Redesigning an antibody against a GIY-YIG protein

The target is a GIY-YIG domain-containing protein from Deinococci, possibly a single domain of it: MPLLARWRPLRTLPARRGREALPGVYELADEGKRLIYIGQSTRDAPNRIRQHLESSKCMKEHIRFWRYTYSRIPKAEEASEIEKYRYKHGDLPRFNRIKPTRRDGQSRYLERTTEQ

The starting antibody Fv, with residues numbered sequentially along each chain and prefixed H: for heavy or L: for light (target residues have no prefix): VH: QVQLLESGGKLVKPGGSLRLSCAASGFTFSDDNMIWIRQAPGKGLEWISYILSGTDYTIYADSLMGRFTISRDNAKNSLYLQMNSLRTEDTAVYYCARDGFFRLDPGILVYLADHWGQGTLVTVSS VL: DIVMTQSPLSLPVTPGEPASISCRSSQSHLDDDEVHLLEWYLQKPGQSPQLLIYLTSYRLSGVPDRFSGSGSGTDFTLKISRVEAEDAGVYYCMQPSGDSLTFGGGTKVEIK

The predicted pose of the binder on its target:
């Protein structure tokens, strides 16, 4: 459960392939420590966060804090955490509201359409 | 002391159904993920299913093809496996295990299958 | 699907001698950043499995330091530096993968 991990500032992201280069479920928060994204990595979760900072066009401007928990089943744990968030808040986290379109880190990050 | 005790294994005919139970004690059952693993006679270990704490989100080995259902009752500290459309290849000892919480040095939290029950034998035969 | 292949299938060992058990994953197409999540379990005769090693090389609390795990990519090894009688049993490797767990076929260690 990521709830046991404290929010860590971005400057604390470890180097790639270090001791914290583990698969897991991670959460990203804005300056107010509001959760804005839930993600997973089957490989190096801190590095996956670094990739968002390097390649996302919108979300990177809002990311200020991160946390993660090692998981042997990160895909299932991510799905579970997203369901829990939706049950509690009535919608997905702000930057989880887009469908994944690419696997190469060119994912688009969009809020729900303004037509509603 | 952490204890897990499976029950409900017995002889069942092909096509039948059976429900296994796993009684937990000595820890806060609702905080931990739970796992079913089986072992056919003379063969190795095979993962069956996982149920996550909190949401009760479930995952299954593809080989089950929707025949088995994992569930839990946190008020009774119990884990269940409902098995339907049983086949002779489902003959096995069925184990439950918990995903215990551990702290890695330097403070990374991990989940590991640190306690297993003793198993219950299911025999599917005509 | 991932297949975990262990060798040897059976390993007779004289007490006090070293033992080495191999585990190979079929999932070689995973990228270069693959984290080594391999776990090792021991099932002693008539008992339930018990976890020994996680994350390829970390010993669970209480596991003797004569057990060591290593490996990377698709090739992993469990070594016992000086085998004792209580080490007899079947050793299983296991690799978690996203949303599934896959066990190897087992290596039976027999003490002579």
């Amino acid at each position: 459960m990521p709830l046991l991990a404290r929010w860590r500032p971005l400057r604390t992201l470890p180097a790639r392939r270090g001791r914290e280069a583990l698969p897991g479920v991670y959460e990203l928060a804005d300056e107010g420590k509001r959760l804005i994204y839930i993600g997973q990595s089957t490989r190096d979760a801190p590095n996956r966060i670094r990739q968002h900072l390097e390649s996302s066009k919108c979300m990177k401007e809002h990311i200020r804090f991160w946390r993660y928990t090692y998981s042997r089943i990160p895909k299932a744990e991510e799905a579970s955490e997203i369901e829990k968030y939706r049950y509690k808040h009535g919608d997905l986290p702000r930057f989880n509201r887009i469908k994944p379109t690419r696997r190469d880190g060119q994912s688009r990050y969009l809020e729900r359409t303004t037509e509603q | 002391q952490v204890q897990l005790l499976e029950s409900g294994g017995k002889l069942v005919k092909p096509g039948g159904s059976l429900r296994l139970s796993c009684a937990a004690s000595g820890f806060t059952f609702s905080d931990d993920n739970m796992i079913w693993i089986r072992q056919a006679p003379g063969k190795g270990l095979e993962w069956i299913s996982y149920i996550l704490s909190g949401t009760d989100y479930t995952i299954y080995a593809d080989s089950l093809m929707g025949r088995f259902t994992i569930s839990r009752d946190n008020a009774k500290n119990s884990l269940y496996l409902q098995m339907n459309s049983l086949r002779t290849e489902d003959t096995a000892v069925y184990y439950c295990a918990r995903d215990g919480f551990f702290r890695l040095d330097p403070g990374i939290l991990v989940y590991l299958a640190d306690h297993w029950g003793q198993g219950t034998l299911v025999t599917v035969s005509s | 699907d991932i297949v975990m292949t262990q060798s040897p299938l059976s390993l007779p060992v004289t007490p006090g001698e070293p033992a080495s058990i191999s585990c190979r994953s079929s999932q070689s197409h995973l990228d270069d950043d693959e984290v080594h999540l391999l776990e090792w379990y021991l099932q002693k005769p008539g008992q339930s499995p018990q976890l020994l090693i996680y994350l390829t090389s970390y010993r669970l609390s209480g596991v003797p330091d004569r057990f060591s795990g290593s490996g990377s990519g698709t090739d992993f090894t469990l070594k016992i530096s000086r085998v004792e009688a209580e080490d007899a049993g079947v050793y299983y490797c296991m690799q978690p993968s996203g949303d599934s767990l896959t066990f190897g076929g087992g290596t039976k260690v027999e003490i002579k």

All structures and outcomes here are computer predictions, not measurements.

Does the variant with H:p.Ile59Phe, H:p.Leu109Phe and H:p.Tyr111Phe bind less well than the parent sequence, here the starting design?

Result: Yes, it is predicted to bind less well. In the parent, H:Ile59 in CDR-H2 rests against Ile73 and Ala76. In CDR-H3, H:Leu109 meets Leu4, while H:Tyr111 lies against Thr69 and hydrogen-bonds to Arg72 through its backbone. The variant has no reliable modelled position on the target, so its contacts are unknown. Rigid rings may fit poorly where branched side chains sat.

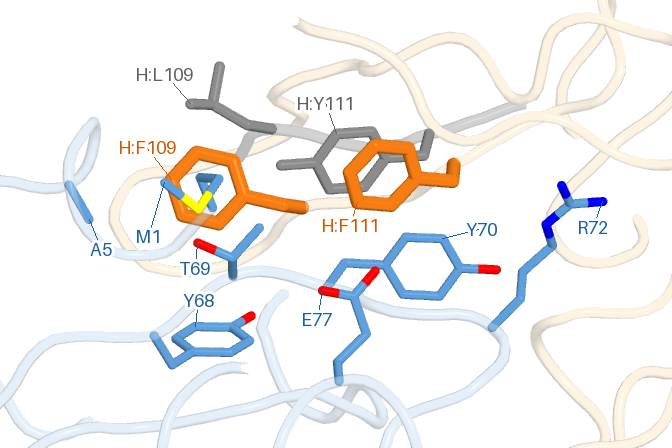
H:p.Leu109Phe and H:p.Tyr111Phe are overlaid on the parent's pose near Thr69, Tyr70 and Arg72, with old side chains gray, new ones orange and target residues blue. Here and below, any dashes link polar atoms that lie close in one sampled model; a bond that most other predictions lack is treated as absent in the text.

True or false: the variant with H:p.Ile59Tyr and L:p.Glu39Trp binds less tightly than the parent sequence.

Result: True, predicted binding is weaker. L:Glu39 in CDR-L1 forms a salt bridge with Arg72, which neutral tryptophan cannot reproduce, and position H:59 again receives a ring. With no dependable structure, either replacement could be responsible.

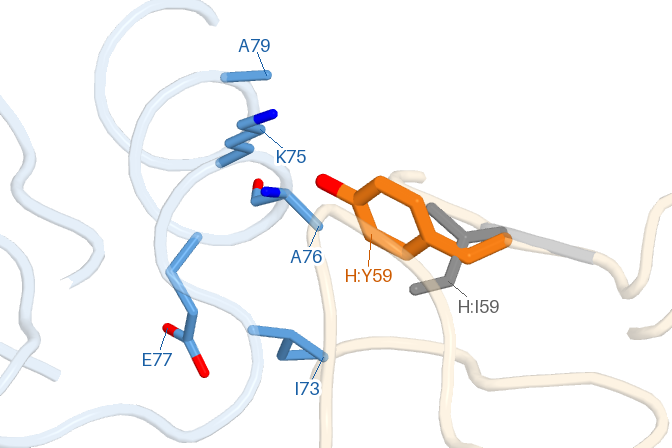
H:p.Ile59Tyr is overlaid on the parent's pose beside Ile73 and Ala76.

Do H:p.Phe101Tyr and H:p.Ile108Leu strengthen or weaken the complex?

Result: They do neither, according to the prediction. Both are conservative CDR-H3 replacements. H:Tyr101 keeps the ring's contact with Leu4, and H:Leu108 leans on Leu22 where isoleucine met Glu20. The backbone hydrogen bond from H:Tyr111 to Arg72 disappears without an evident net cost. The parent stays.

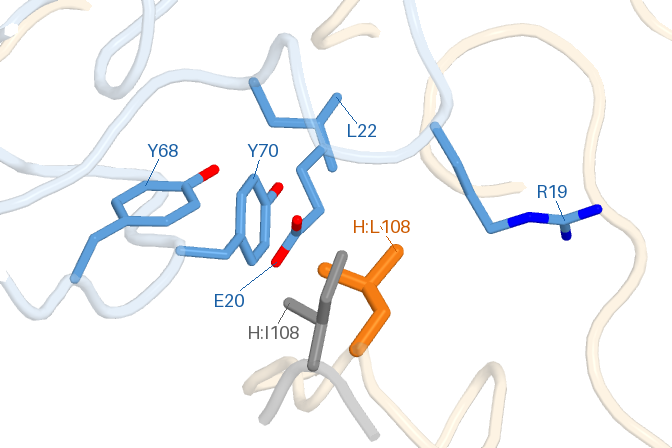
H:p.Ile108Leu is shown near Glu20 and Leu22.

What would you expect from H:p.Leu112Gln together with L:p.Asp99Lys?

Result: Expect weaker binding. H:Leu112 in CDR-H3 only grazes Arg72, and L:Asp99 in CDR-L3 brushes Ile73, Lys75 and Ala76. These faint contacts explain little, and the variant cannot be placed confidently. One possibility is that the new lysine repels Lys75.

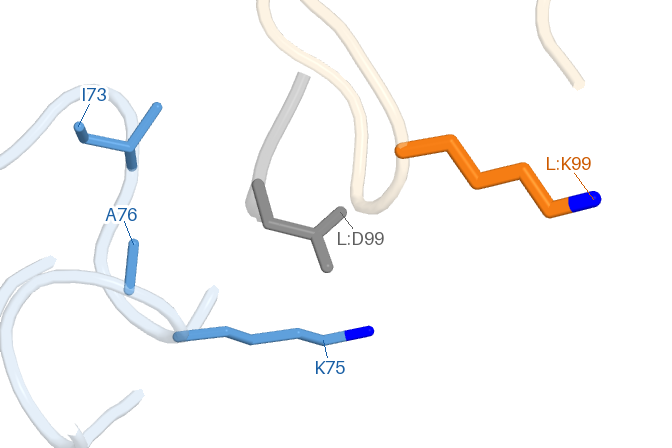
L:p.Asp99Lys is overlaid on the parent's pose near Ile73, Lys75 and Ala76.

Does the variant with L:p.Ser97Trp and L:p.Asp99Phe bind less well than the parent sequence?

Result: Yes, modelled binding is poorer. L:Ser97 makes only slight contact with Arg72, and large aromatics at these two CDR-L3 positions yield no trustworthy complex. Both variants that remove L:Asp99 fare worse, so its charge may be useful near Lys75, although neither tests it alone.

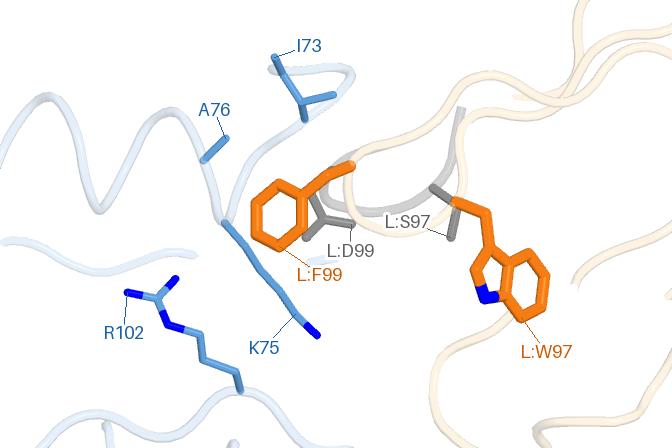
L:p.Ser97Trp and L:p.Asp99Phe are shown with Ile73, Lys75 and Ala76.

True or false: the variant with H:p.Ile59Val and H:p.Leu109Ile binds less tightly than the parent sequence.

Result: False; predicted binding is roughly equal. The shorter H:Val59 loses Ile73 and scarcely reaches Ala76. H:Ile109 keeps Leu4 and adds a backbone-to-backbone hydrogen bond with Tyr70. Other gains, including a salt bridge from L:Asp32 to Arg17, may offset the lost packing. Both positions seem to tolerate another branched hydrophobic residue, but neither replacement is kept.

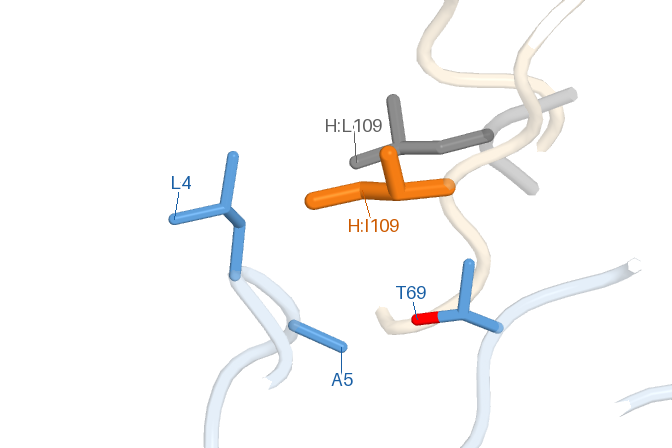
H:p.Leu109Ile is shown near Leu4, Ala5 and Thr69.

Do H:p.Leu104Glu, L:p.Glu34Ile and L:p.Leu101Ala strengthen or weaken the complex?

Result: They weaken it in the prediction. H:Leu104 in CDR-H3 has no consistent target contact, L:Glu34 in CDR-L1 skims Arg43, and L:Leu101 in CDR-L3 skims Ile73. Such marginal contacts do not explain the decline, and the variant's placement is uncertain. These residues might help shape the binding loops.

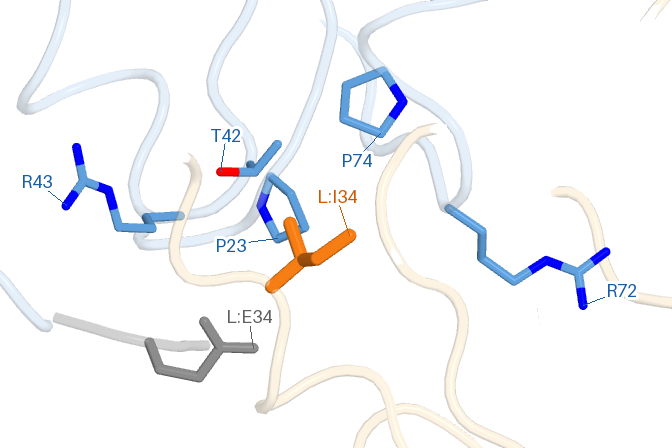
L:p.Glu34Ile is overlaid on the parent's pose near Arg43 and Arg72.

What would you expect from H:p.Asn33His together with H:p.Thr55Val?

Result: Expect much stronger binding. H:Asn33 in CDR-H1 hardly reaches Glu77, whereas histidine both hydrogen-bonds to it and lies against it. In CDR-H2, H:Val55 gives up threonine's hydrogen bond to Ser80, keeps the contact with Lys84 and adds Glu83. Valine plausibly suits the hydrocarbon stems of these charged side chains. Elsewhere, H:Leu52 gains Ile73, and L:Asp99 contacts Lys75 and hydrogen-bonds to the backbone of Ala76.

Both replacements face the same target helix, and their contributions cannot be separated. This variant becomes the parent sequence.

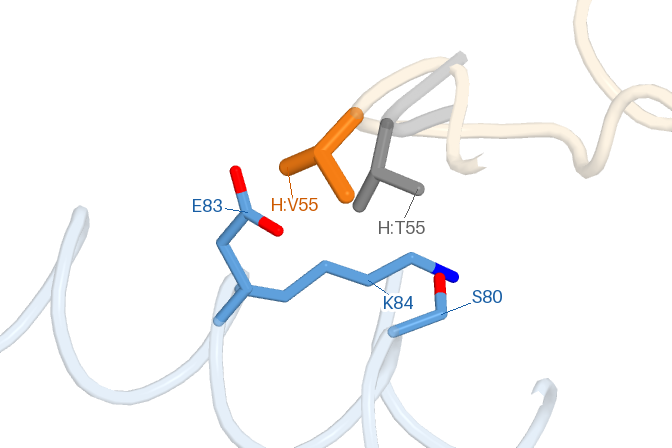
H:p.Thr55Val is shown beside Ser80, Glu83 and Lys84.

Does the variant with H:p.Tyr57His, H:p.Ile59Trp and H:p.Leu109Phe bind less well than the new parent sequence?

Result: Yes, far less well by prediction. H:Tyr57 in CDR-H2 covers Ala76, Ala79 and Ser80, small helix residues that histidine may cover less effectively. H:Leu109 now meets Leu4, Ala5 and Thr69 and pairs its backbone with Tyr70. No credible complex emerges. Aromatics at H:59 and H:109 again accompany a decline, perhaps through crowding.

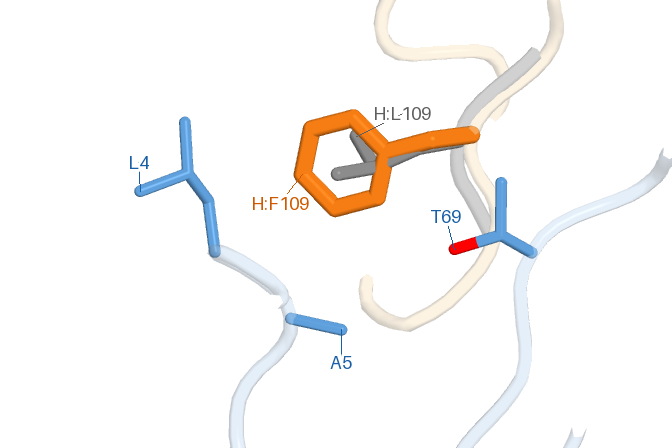
H:p.Leu109Phe is shown with Leu4, Ala5 and Thr69.

True or false: the variant with H:p.His33Asn, H:p.Phe101Tyr and L:p.Pro96Met binds less tightly than the parent sequence.

Result: True, predicted binding is much weaker, with no reliable structure. The variant removes the histidine that engages Glu77 and the CDR-L3 proline that sits against Arg72. Flexible methionine may not hold the loop as proline does. H:Tyr101 was tolerated in an earlier background, so suspicion falls more on the other two replacements.

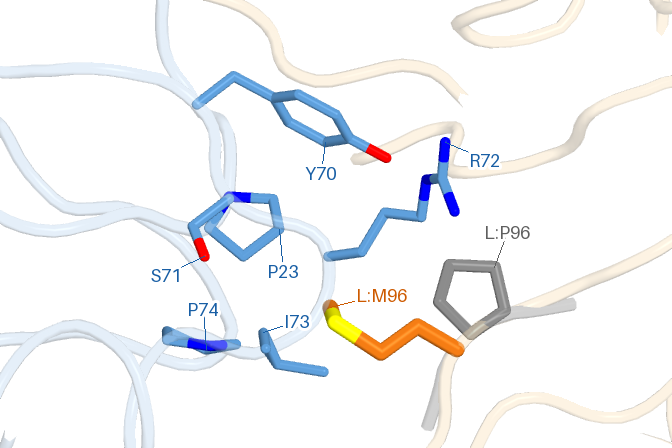
L:p.Pro96Met is shown near Tyr70, Arg72 and Ile73.

Do H:p.Gly107Tyr, H:p.Tyr111Ala and H:p.Ala113Ile strengthen or weaken the complex?

Result: They strengthen it, as modelled. All three lie in CDR-H3. H:Tyr107 rests on Arg8, which glycine only brushed; aromatic rings often pair well with arginine. H:Ala111 loses tyrosine's contact with Thr69 but restores the backbone hydrogen bond to Arg72, absent in this parent. H:Ile113 presses against Arg72 where alanine barely reached.

H:Phe101 picks up Thr69 and H:Arg103 hydrogen-bonds to the backbone of Leu4, while L:Asp31 loses a salt bridge to Arg43. Redistributing bulk may let the loop settle more closely. All three replacements pass into the parent sequence.

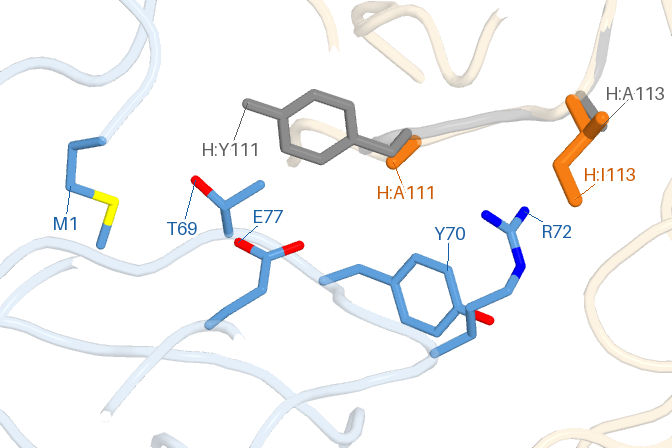
H:p.Tyr111Ala and H:p.Ala113Ile are shown near Thr69, Tyr70 and Arg72.

What would you expect from H:p.Tyr50Phe together with L:p.Glu39Ala?

Result: Expect much weaker binding. H:Tyr50 in CDR-H2 hydrogen-bonds to Arg72 and contacts Ile73. Phenylalanine lacks its hydroxyl, and alanine lacks the charge of L:Glu39. The variant cannot be placed with confidence, plausibly because Arg72 loses two polar partners at once.

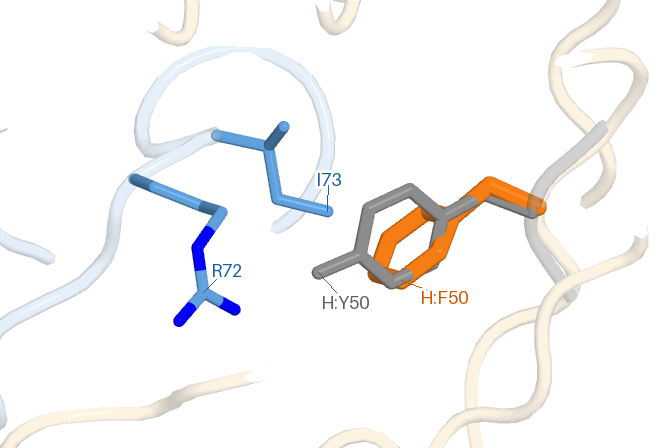
H:p.Tyr50Phe is overlaid on the parent's pose beside Arg72 and Ile73.

Does the variant with H:p.Tyr50Arg, H:p.Leu109Glu and L:p.Leu37Val bind less well than the parent sequence?

Result: Yes, the predicted loss is large, and no dependable complex forms. Arginine would bring a positive charge beside Arg72, and glutamate a negative one against nonpolar Leu4 and Ala5. In CDR-L1, valine shortens the leucine that meets Pro23 and Tyr70. Any of these could contribute.

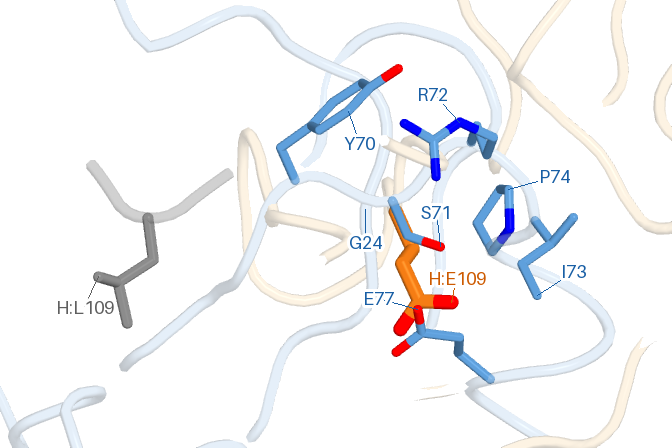
H:p.Leu109Glu is overlaid on the parent's pose near Tyr70 and Arg72.

True or false: the variant with H:p.Tyr57Thr, H:p.Leu112Ile and L:p.Leu37Tyr binds less tightly than the parent sequence.

Result: True, it is predicted to bind far less tightly. H:Thr57 loses Ala79 and only grazes Ala76 and Ser80. H:Ile112 remains marginal to Arg72, while L:Tyr37 keeps Pro23 and Tyr70 and adds Arg72. H:Arg103 also loses its hydrogen bond to Leu4, and H:Leu109 loses Ala5. Uncovering the helix is a likely cost that the added contact does not repay.

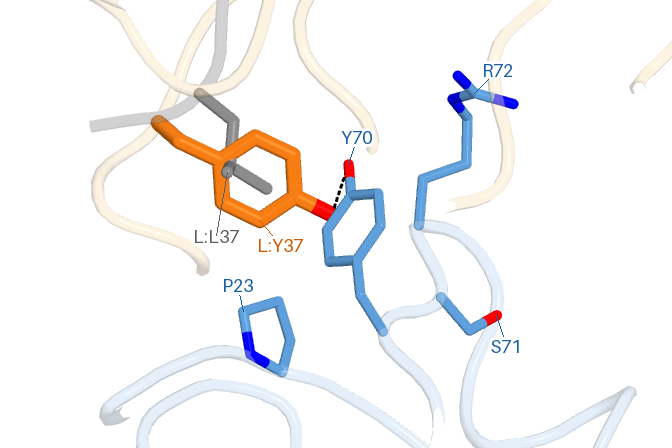
L:p.Leu37Tyr is shown with Pro23, Tyr70 and Arg72.

The best design carries H:p.Asn33His, H:p.Thr55Val, H:p.Gly107Tyr, H:p.Tyr111Ala and H:p.Ala113Ile. It is predicted to bind far better than the start, with moderate confidence in its interface.

Its sequence is: VH: QVQLLESGGKLVKPGGSLRLSCAASGFTFSDDHMIWIRQAPGKGLEWISYILSGVDYTIYADSLMGRFTISRDNAKNSLYLQMNSLRTEDTAVYYCARDGFFRLDPYILVALIDHWGQGTLVTVSS VL: DIVMTQSPLSLPVTPGEPASISCRSSQSHLDDDEVHLLEWYLQKPGQSPQLLIYLTSYRLSGVPDRFSGSGSGTDFTLKISRVEAEDAGVYYCMQPSGDSLTFGGGTKVEIK

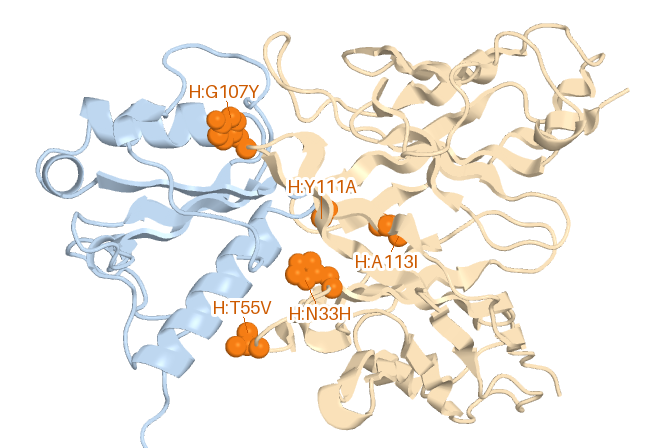
The final complex shows the target in pale blue, the binder in pale orange and the replaced side chains as orange spheres.

The predictions favor a binder that surrounds the target's Arg72, with acids at H:Asp99 and L:Glu39, a hydroxyl at H:Tyr50, a backbone hydrogen bond from small H:Ala111, and packing from H:Ile113 and L:Pro96. Along the helix, they favor histidine at H:33 for Glu77, a broad ring at H:57 over Ala76, Ala79 and Ser80, and branched hydrophobic residues at H:52, H:55 and H:59. Toward the target's N-terminus and the strand carrying Tyr70, they favor aromatics at H:101 and H:107, leucine or isoleucine at H:109, and leucine at L:37.

Since every replacement comes in a group, individual preferences remain inferences. The predictions argue against removing Arg72's polar partners, shrinking H:Tyr57, putting rings at H:59 or H:109, adding charge at H:109, and assuming that a residue with little target contact is free to change.